# Substitutions in a nanobody against PurS

The surface covered by this nanobody combined a stretch of β-sheet, the charged face of a helix and neighbouring loops. It belonged to PurS, a subunit of phosphoribosylformylglycinamidine synthase from Lactobacillaceae. All structures, gains and losses described here were computed, not measured.

Target sequence: MYLAKIHITHKASILDPQGEAIKNALHRLDYQDVSNITAGKYFETTLTSDSKEQAEATTRSICESLLANQNMETFLFTVEKVED

Starting nanobody: EVQLVESGGGLVQPGGSLRLSCAASGFDDDDYYSIHWVRRAPGKGEELVARIFLDGGETYYADSVKGRFTISADISKNTAYLQMNSLRVEDTAVYYCARADAFIGGDPDLRALAHWGQGTLVTVSS

This is the structural model for those sequences.
């Protein structure tokens, strides 16, 4: 069985409206030296794939088809074998 | 210890060619092998130039270098190459090779690159 740990973040070249809103709120709370903040998504999934290579392929497909908006977001992941 | 060592930089005239090499060693696991070439021009930020996945050969190129640069790899030597043709003055930069400890999908995020070489200087000047 495999565990995929998935990080989804806003592309650096594209405005992150949630991050901008949070930054403005932090500035109102007197954290004036915050120059940038971004928000992302984190997922963990377990896969009953036959191999690590298949688990990686499935994880990539899930990220591309559902978890990430490829127009606005980038993703990275690791896949590790787990016993139970 | 993980190491990335670049070589092949130098001075070349516009329209010329150079071939950069990135020798990798100390990697314990080759599951997430992509090698990236990143450049930093004087007074500018970092730009991803090219990426190759070592196990399937899938490649990425920045629009600024498409058709002129070719990334390749020799898996038996754990080495990636950047063939740079039709060089322009704008290509003058320090070129770094770098890799992550994770699969990077979509447009590459340079902040995810955990291992960097020292860089090799490429100067394109007449």
């Amino acid at each position: 069985m495999y565990l995929a740990k998935i990080h989804i973040t806003h592309k650096a070249s594209i405005l992150d409206p949630q991050g901008e809103a949070i930054k403005n709120a932090l500035h109102r709370l007197d954290y004036q030296d915050v120059s940038n903040i971004t928000a992302g998504k984190y997922f963990e999934t377990t896969l009953t794939s036959d191999s690590k290579e298949q688990a990686e392929a499935t994880t990539r497909s899930i990220c591309e088809s559902l978890l990430a908006n490829q127009n606005m977001e980038t993703f990275l992941f690791t896949v590790e074998k787990v016993e139970d | 210890e993980v190491q990335l060592v670049e070589s092949g930089g130098g001075l070349v005239q516009p329209g010329g060619s150079l071939r950069l090499s990135c020798a990798a060693s100390g990697f314990d696991d080759d599951d997430y092998y992509s090698i990236h070439w990143v450049r930093r021009a004087p007074g500018k930020g970092e730009e991803l130039v090219a990426r190759i996945f070592l196990d399937g050969g899938e490649t990425y190129y920045a629009d600024s270098v498409k058709g002129r640069f070719t990334i390749s790899a020799d898996i038996s030597k754990n080495t990636a190459y950047l063939q740079m043709n039709s060089l322009r003055v704008e290509d003058t930069a320090v070129y770094y090779c770098a890799r992550a400890d994770a699969f990077i999908g979509g447009d590459p995020d340079l902040r995810a690159l955990a291992h960097w070489g020292q860089g090799t200087l490429v100067t394109v000047s007449s």

Numbering ran sequentially along each chain, without an antibody scheme. In the binder's CDR3 loop, Phe103 and Gly105 made backbone hydrogen bonds to the target strand at Phe77 and Phe75. Binder Asp31, Glu58 and Asp107 formed salt bridges with target Lys52, Arg60 and Lys11, respectively. Each design was built from and compared with the reference, the best design so far.

## Phe103 to Tyr, Asp107 to Ser

This pair was predicted to weaken binding. Phe103 had rested against target Arg60, Phe75 and Phe77, and Asp107 had paired with target Lys11. The variant could not be placed reliably, leaving the effects of the added ring hydroxyl and removed charge unresolved.

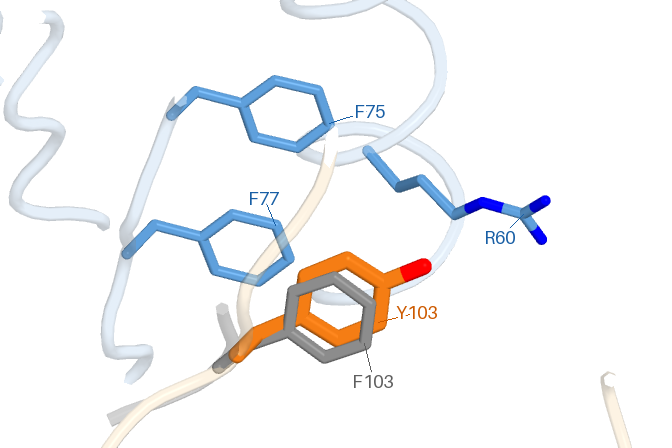
Phe103 to Tyr beside target Arg60, Phe75 and Phe77, with the old side chain gray, the new orange and target residues blue. Throughout, dashed lines are the polar contacts of just the one model drawn; the text goes by what most predictions agree on, which may be fewer bonds.

## Glu58 to Leu, Arg111 to His

The modelled interface deteriorated, and the pose became uncertain. Leucine could not replace the salt bridge from Glu58 in CDR2 to target Arg60, a plausible cost, although Arg111 had also brushed target His10 and Ala12.

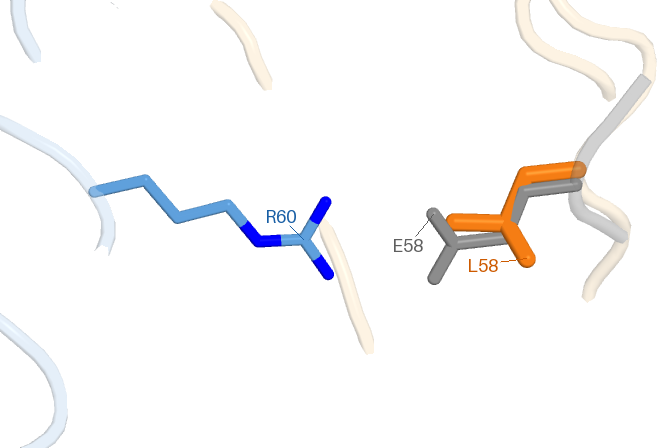
Glu58 to Leu near target Arg60, overlaid on the reference pose.

## Gly105 to Phe, Asp107 to Gly

A large predicted loss followed, with no dependable pose. Gly105 had hydrogen-bonded to target Thr74 and Phe75, so a ring there may have crowded the strand. Asp107's charge was removed at the same time.

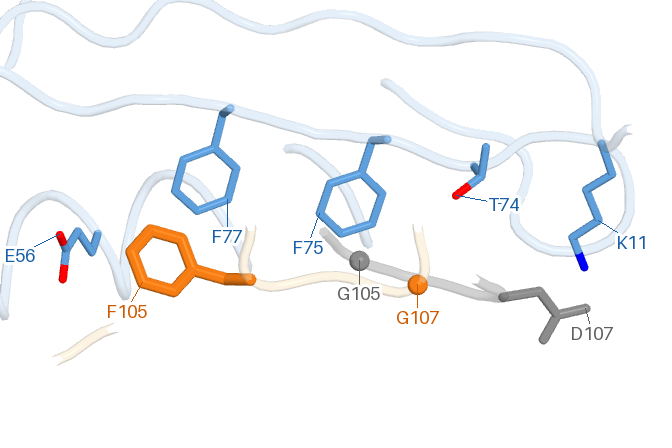
Gly105 to Phe and Asp107 to Gly near target Lys11, Thr74 and Phe75, overlaid on the reference pose.

## Ile104 to Phe, Asp107 to Gly

This design was expected to be a much weaker binder. Ile104 had only grazed target Phe75 and Leu76, while Asp107 had engaged Lys11 and Thr74. Without a credible pose, contacts could not separate the two effects.

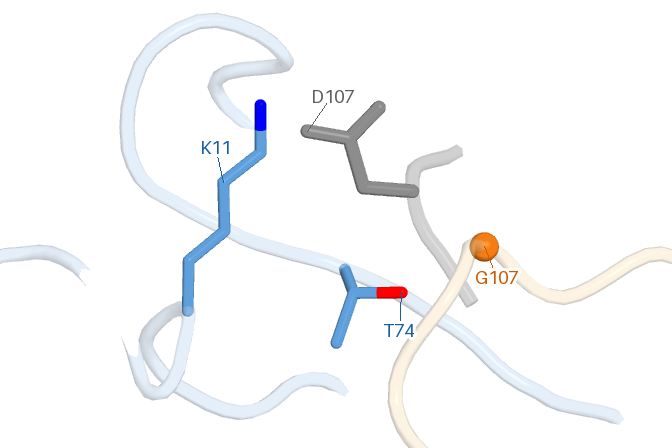
Asp107 to Gly near target Lys11 and Thr74, overlaid on the reference pose.

## Gly105 to Phe, Gly106 to Phe

Together these were predicted to weaken binding. Both glycines had lain beside target Thr74 and Phe75. Two rings may have obstructed that approach or restricted the loop's turn, though the new arrangement was uncertain.

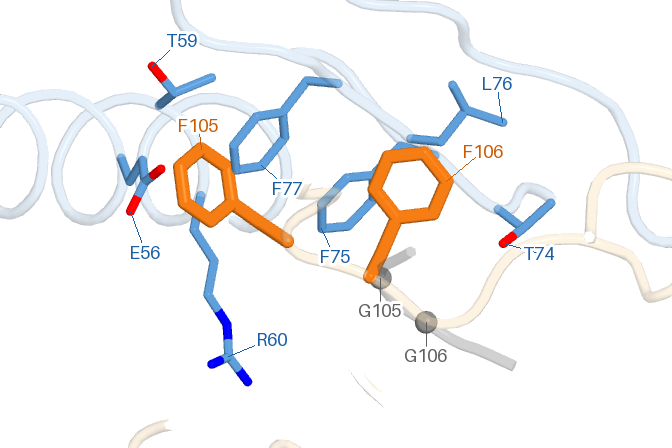
Gly105 to Phe and Gly106 to Phe near target Arg60, Thr74 and Phe75, overlaid on the reference pose.

## Asp29 to Tyr, Gly106 to Ser

The result was a predicted loss, without a settled pose. Asp29 in CDR1 had made no consistent contact, whereas Gly106 had skimmed target Thr74 and Phe75. Perhaps the loop needed glycine's backbone freedom, but neither substitution was isolated.

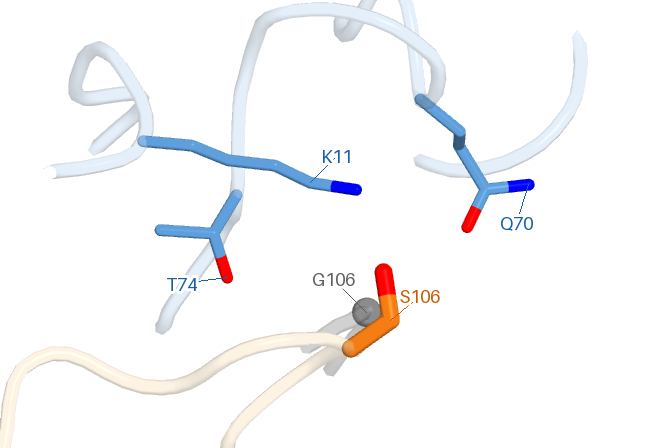
Gly106 to Ser beside target Lys11, Gln70 and Thr74.

## Ala102 to Gly

The result was a predicted gain, and this design became the reference. Alanine had packed against target Leu76; glycine lightly touched Leu76, Phe77 and Thr78. Binder Arg111 settled against target Ala12, while Gly105 lost its hydrogen bond to target Thr74. Removing the methyl group may have let CDR3 sit more comfortably.

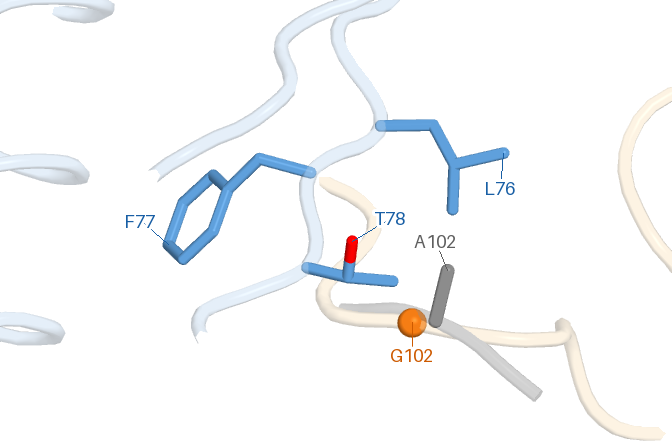
Ala102 to Gly beside target Leu76, Phe77 and Thr78.

## Tyr32 to His, Gly105 to Leu

The modelled interface deteriorated sharply, leaving no reliable pose. Tyr32 in CDR1 had lacked a steady partner, whereas Gly105 had bonded to the backbone of target Phe75, making leucine's bulk the likelier cause.

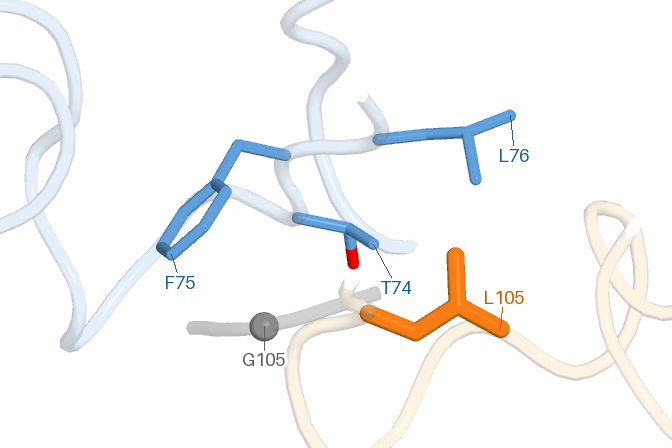
Gly105 to Leu near target Thr74, Phe75 and Leu76, overlaid on the reference pose.

## Ile104 to Phe

Alone, this substitution was predicted to weaken binding greatly. In the reference, Ile104 had leaned on target Thr74. A larger, rigid ring probably fitted poorly there, although no trustworthy pose showed how.

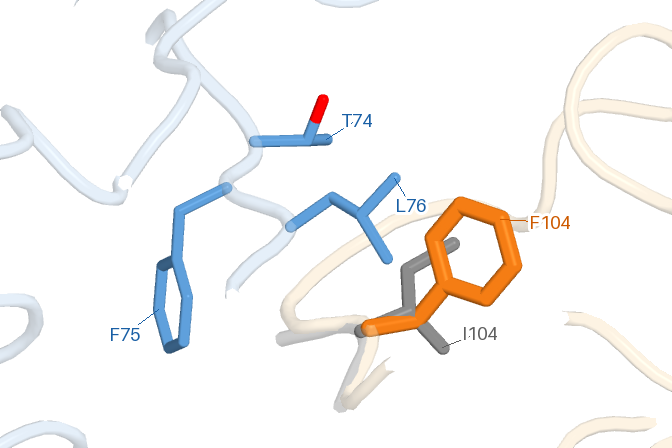
Ile104 to Phe beside target Thr74, Phe75 and Leu76.

## Gly105 to Phe

This substitution sufficed for a large predicted loss and an uncertain pose. Every design with a bulky residue here had fared worse, suggesting that backbone pairing with target Phe75 left little room for a side chain.

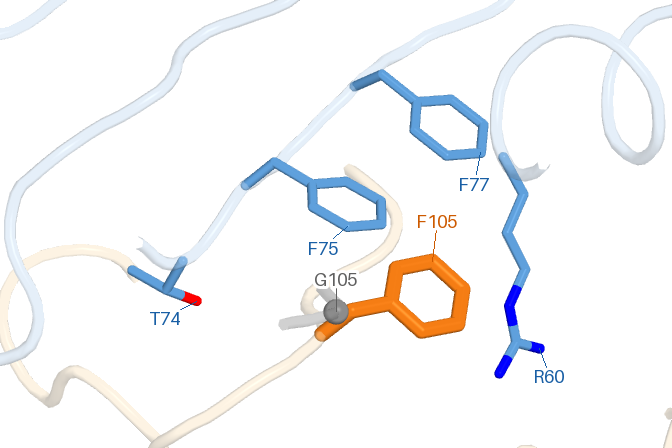
Gly105 to Phe beside target Arg60, Thr74, Phe75 and Phe77.

## Glu58 to Ala, Gly106 to Met

A much weaker binder was expected from this pair, which could not be positioned confidently. Alanine removed the charge facing target Arg60, and methionine added bulk where glycine had grazed target Gln70, Glu73 and Phe75. Either could have contributed.

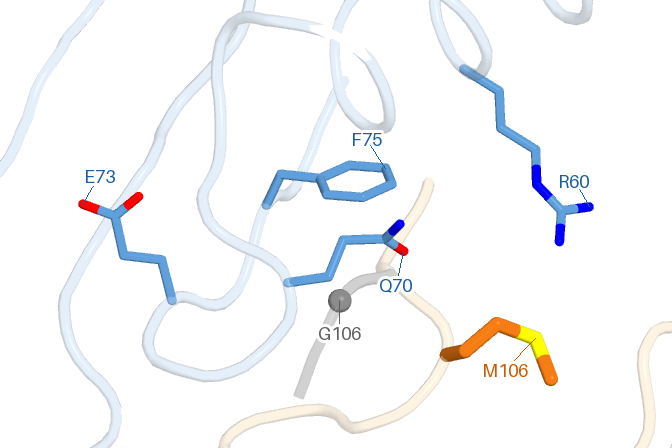
Gly106 to Met near target Arg60, Gln70, Glu73 and Phe75, overlaid on the reference pose.

## Phe53 to Tyr, Ile104 to Leu

The modelled interface improved, and both substitutions were carried forward. In CDR2, Tyr53 just reached target Arg60, whereas phenylalanine had made no lasting contact. Leu104 kept the packing against target Thr74 and added Leu76, perhaps because leucine branches farther from the backbone. Neither substitution could be credited alone.

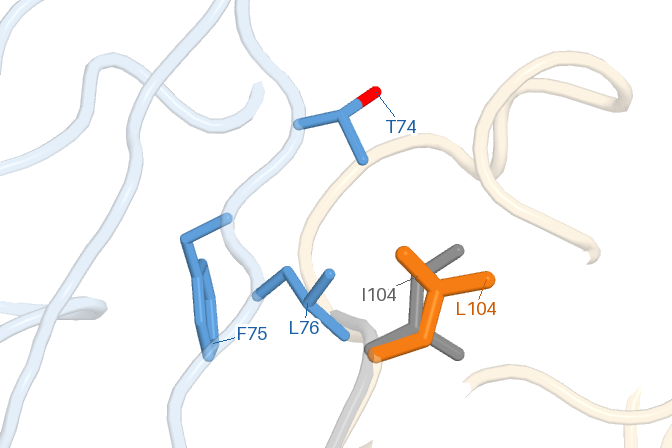
Ile104 to Leu beside target Thr74, Phe75 and Leu76.

## Tyr53 to Gln

Glutamine was predicted to weaken binding. The light contact with target Arg60 disappeared, as did binder Tyr33's hydrogen bond to target Glu56 and Leu104's packing against target Thr74. The aromatic ring may have supported neighbouring loops.

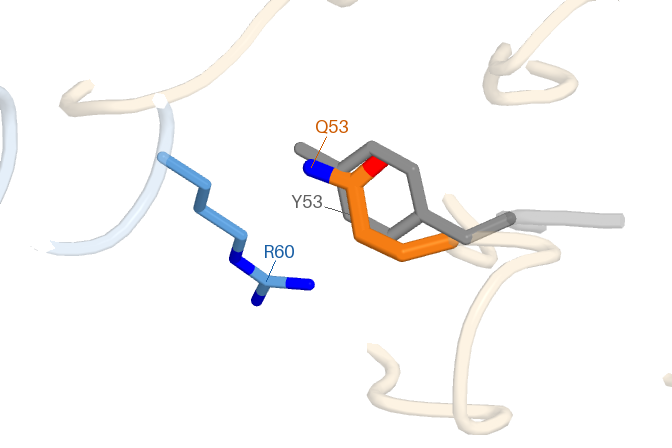
Tyr53 to Gln near target Arg60.

## Pro108 to Thr

This brought a large predicted loss and no convincing pose. Pro108's faint contact with target Thr74 did not explain it; proline's constrained backbone may instead have held CDR3 in shape.

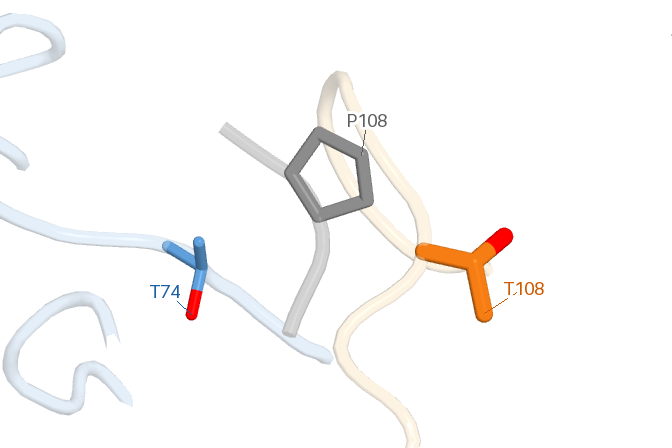
Pro108 to Thr near target Thr74.

## Asp101 to Val, Asp107 to Gly

This design was expected to be a stronger binder and became the reference. Val101, like aspartate, only brushed target Leu76 and Thr78. Gly107 gave up the salt bridge to target Lys11 and hydrogen bonds to Glu73 and Thr74, and binder Leu104 stopped packing against Thr74. In exchange, binder Gly106's backbone bonded to Lys11, and binder Asp109 to Thr74.

Glycine's flexibility may have allowed this rearrangement, though valine's share remained unknown. The earlier losses involving Gly107 could therefore have come from the accompanying phenylalanines, each unfavorable alone.

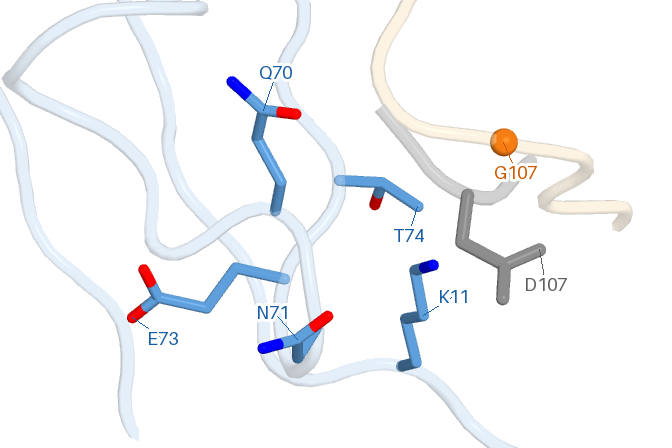
Asp107 to Gly beside target Lys11, Glu73 and Thr74.

## Tyr53 to Gln, Arg111 to Tyr

The modelled interface deteriorated severely, with no reliable placement. Arg111 had bonded to the backbone of target His10 and lain against Ala12, a role tyrosine might fill poorly. However, Gln53 had already been unfavorable by itself.

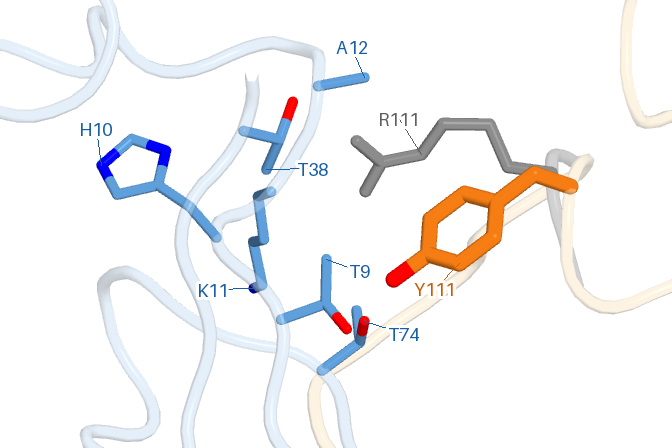
Arg111 to Tyr near target His10, Lys11 and Ala12, overlaid on the reference pose.

## The resulting nanobody

The best design carried Phe53 to Tyr, Asp101 to Val, Ala102 to Gly, Ile104 to Leu and Asp107 to Gly. It was expected to be a much stronger binder than the start, and its interface was modelled with moderate confidence.

Final sequence: EVQLVESGGGLVQPGGSLRLSCAASGFDDDDYYSIHWVRRAPGKGEELVARIYLDGGETYYADSVKGRFTISADISKNTAYLQMNSLRVEDTAVYYCARAVGFLGGGPDLRALAHWGQGTLVTVSS

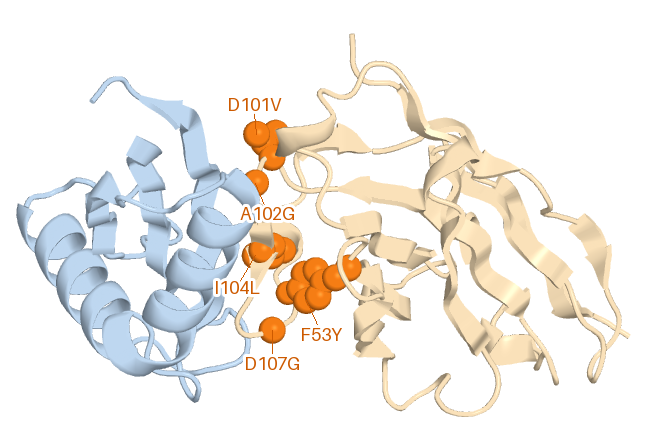
The final complex, with the target pale blue, the binder pale orange and side chains differing from the start as orange spheres.

## What the predictions favored

The predictions favored a CDR3 lying close along the target strand, with Phe103 and Gly105 pairing with its backbone and the Phe103 ring against target Arg60, Phe75 and Phe77. The preferred loop had glycines at 102 and 105 to 107, an aliphatic side chain at 104 and proline at 108.

Around this core, acidic binder residues Asp30 and Glu58 met target Lys52 and Arg60. Binder Tyr33, Asp109 and Arg111 hydrogen-bonded to target Glu56, Thr74 and His10, respectively. A salt bridge to target Lys11 was dispensable in this arrangement.

The clearest things to avoid in the binder were bulk at 105, phenylalanine at 104, threonine at 108 and glutamine replacing the ring at 53. Enlarging Gly106 or replacing Glu58, Phe103 or Arg111 also accompanied predicted losses, but only in paired substitutions.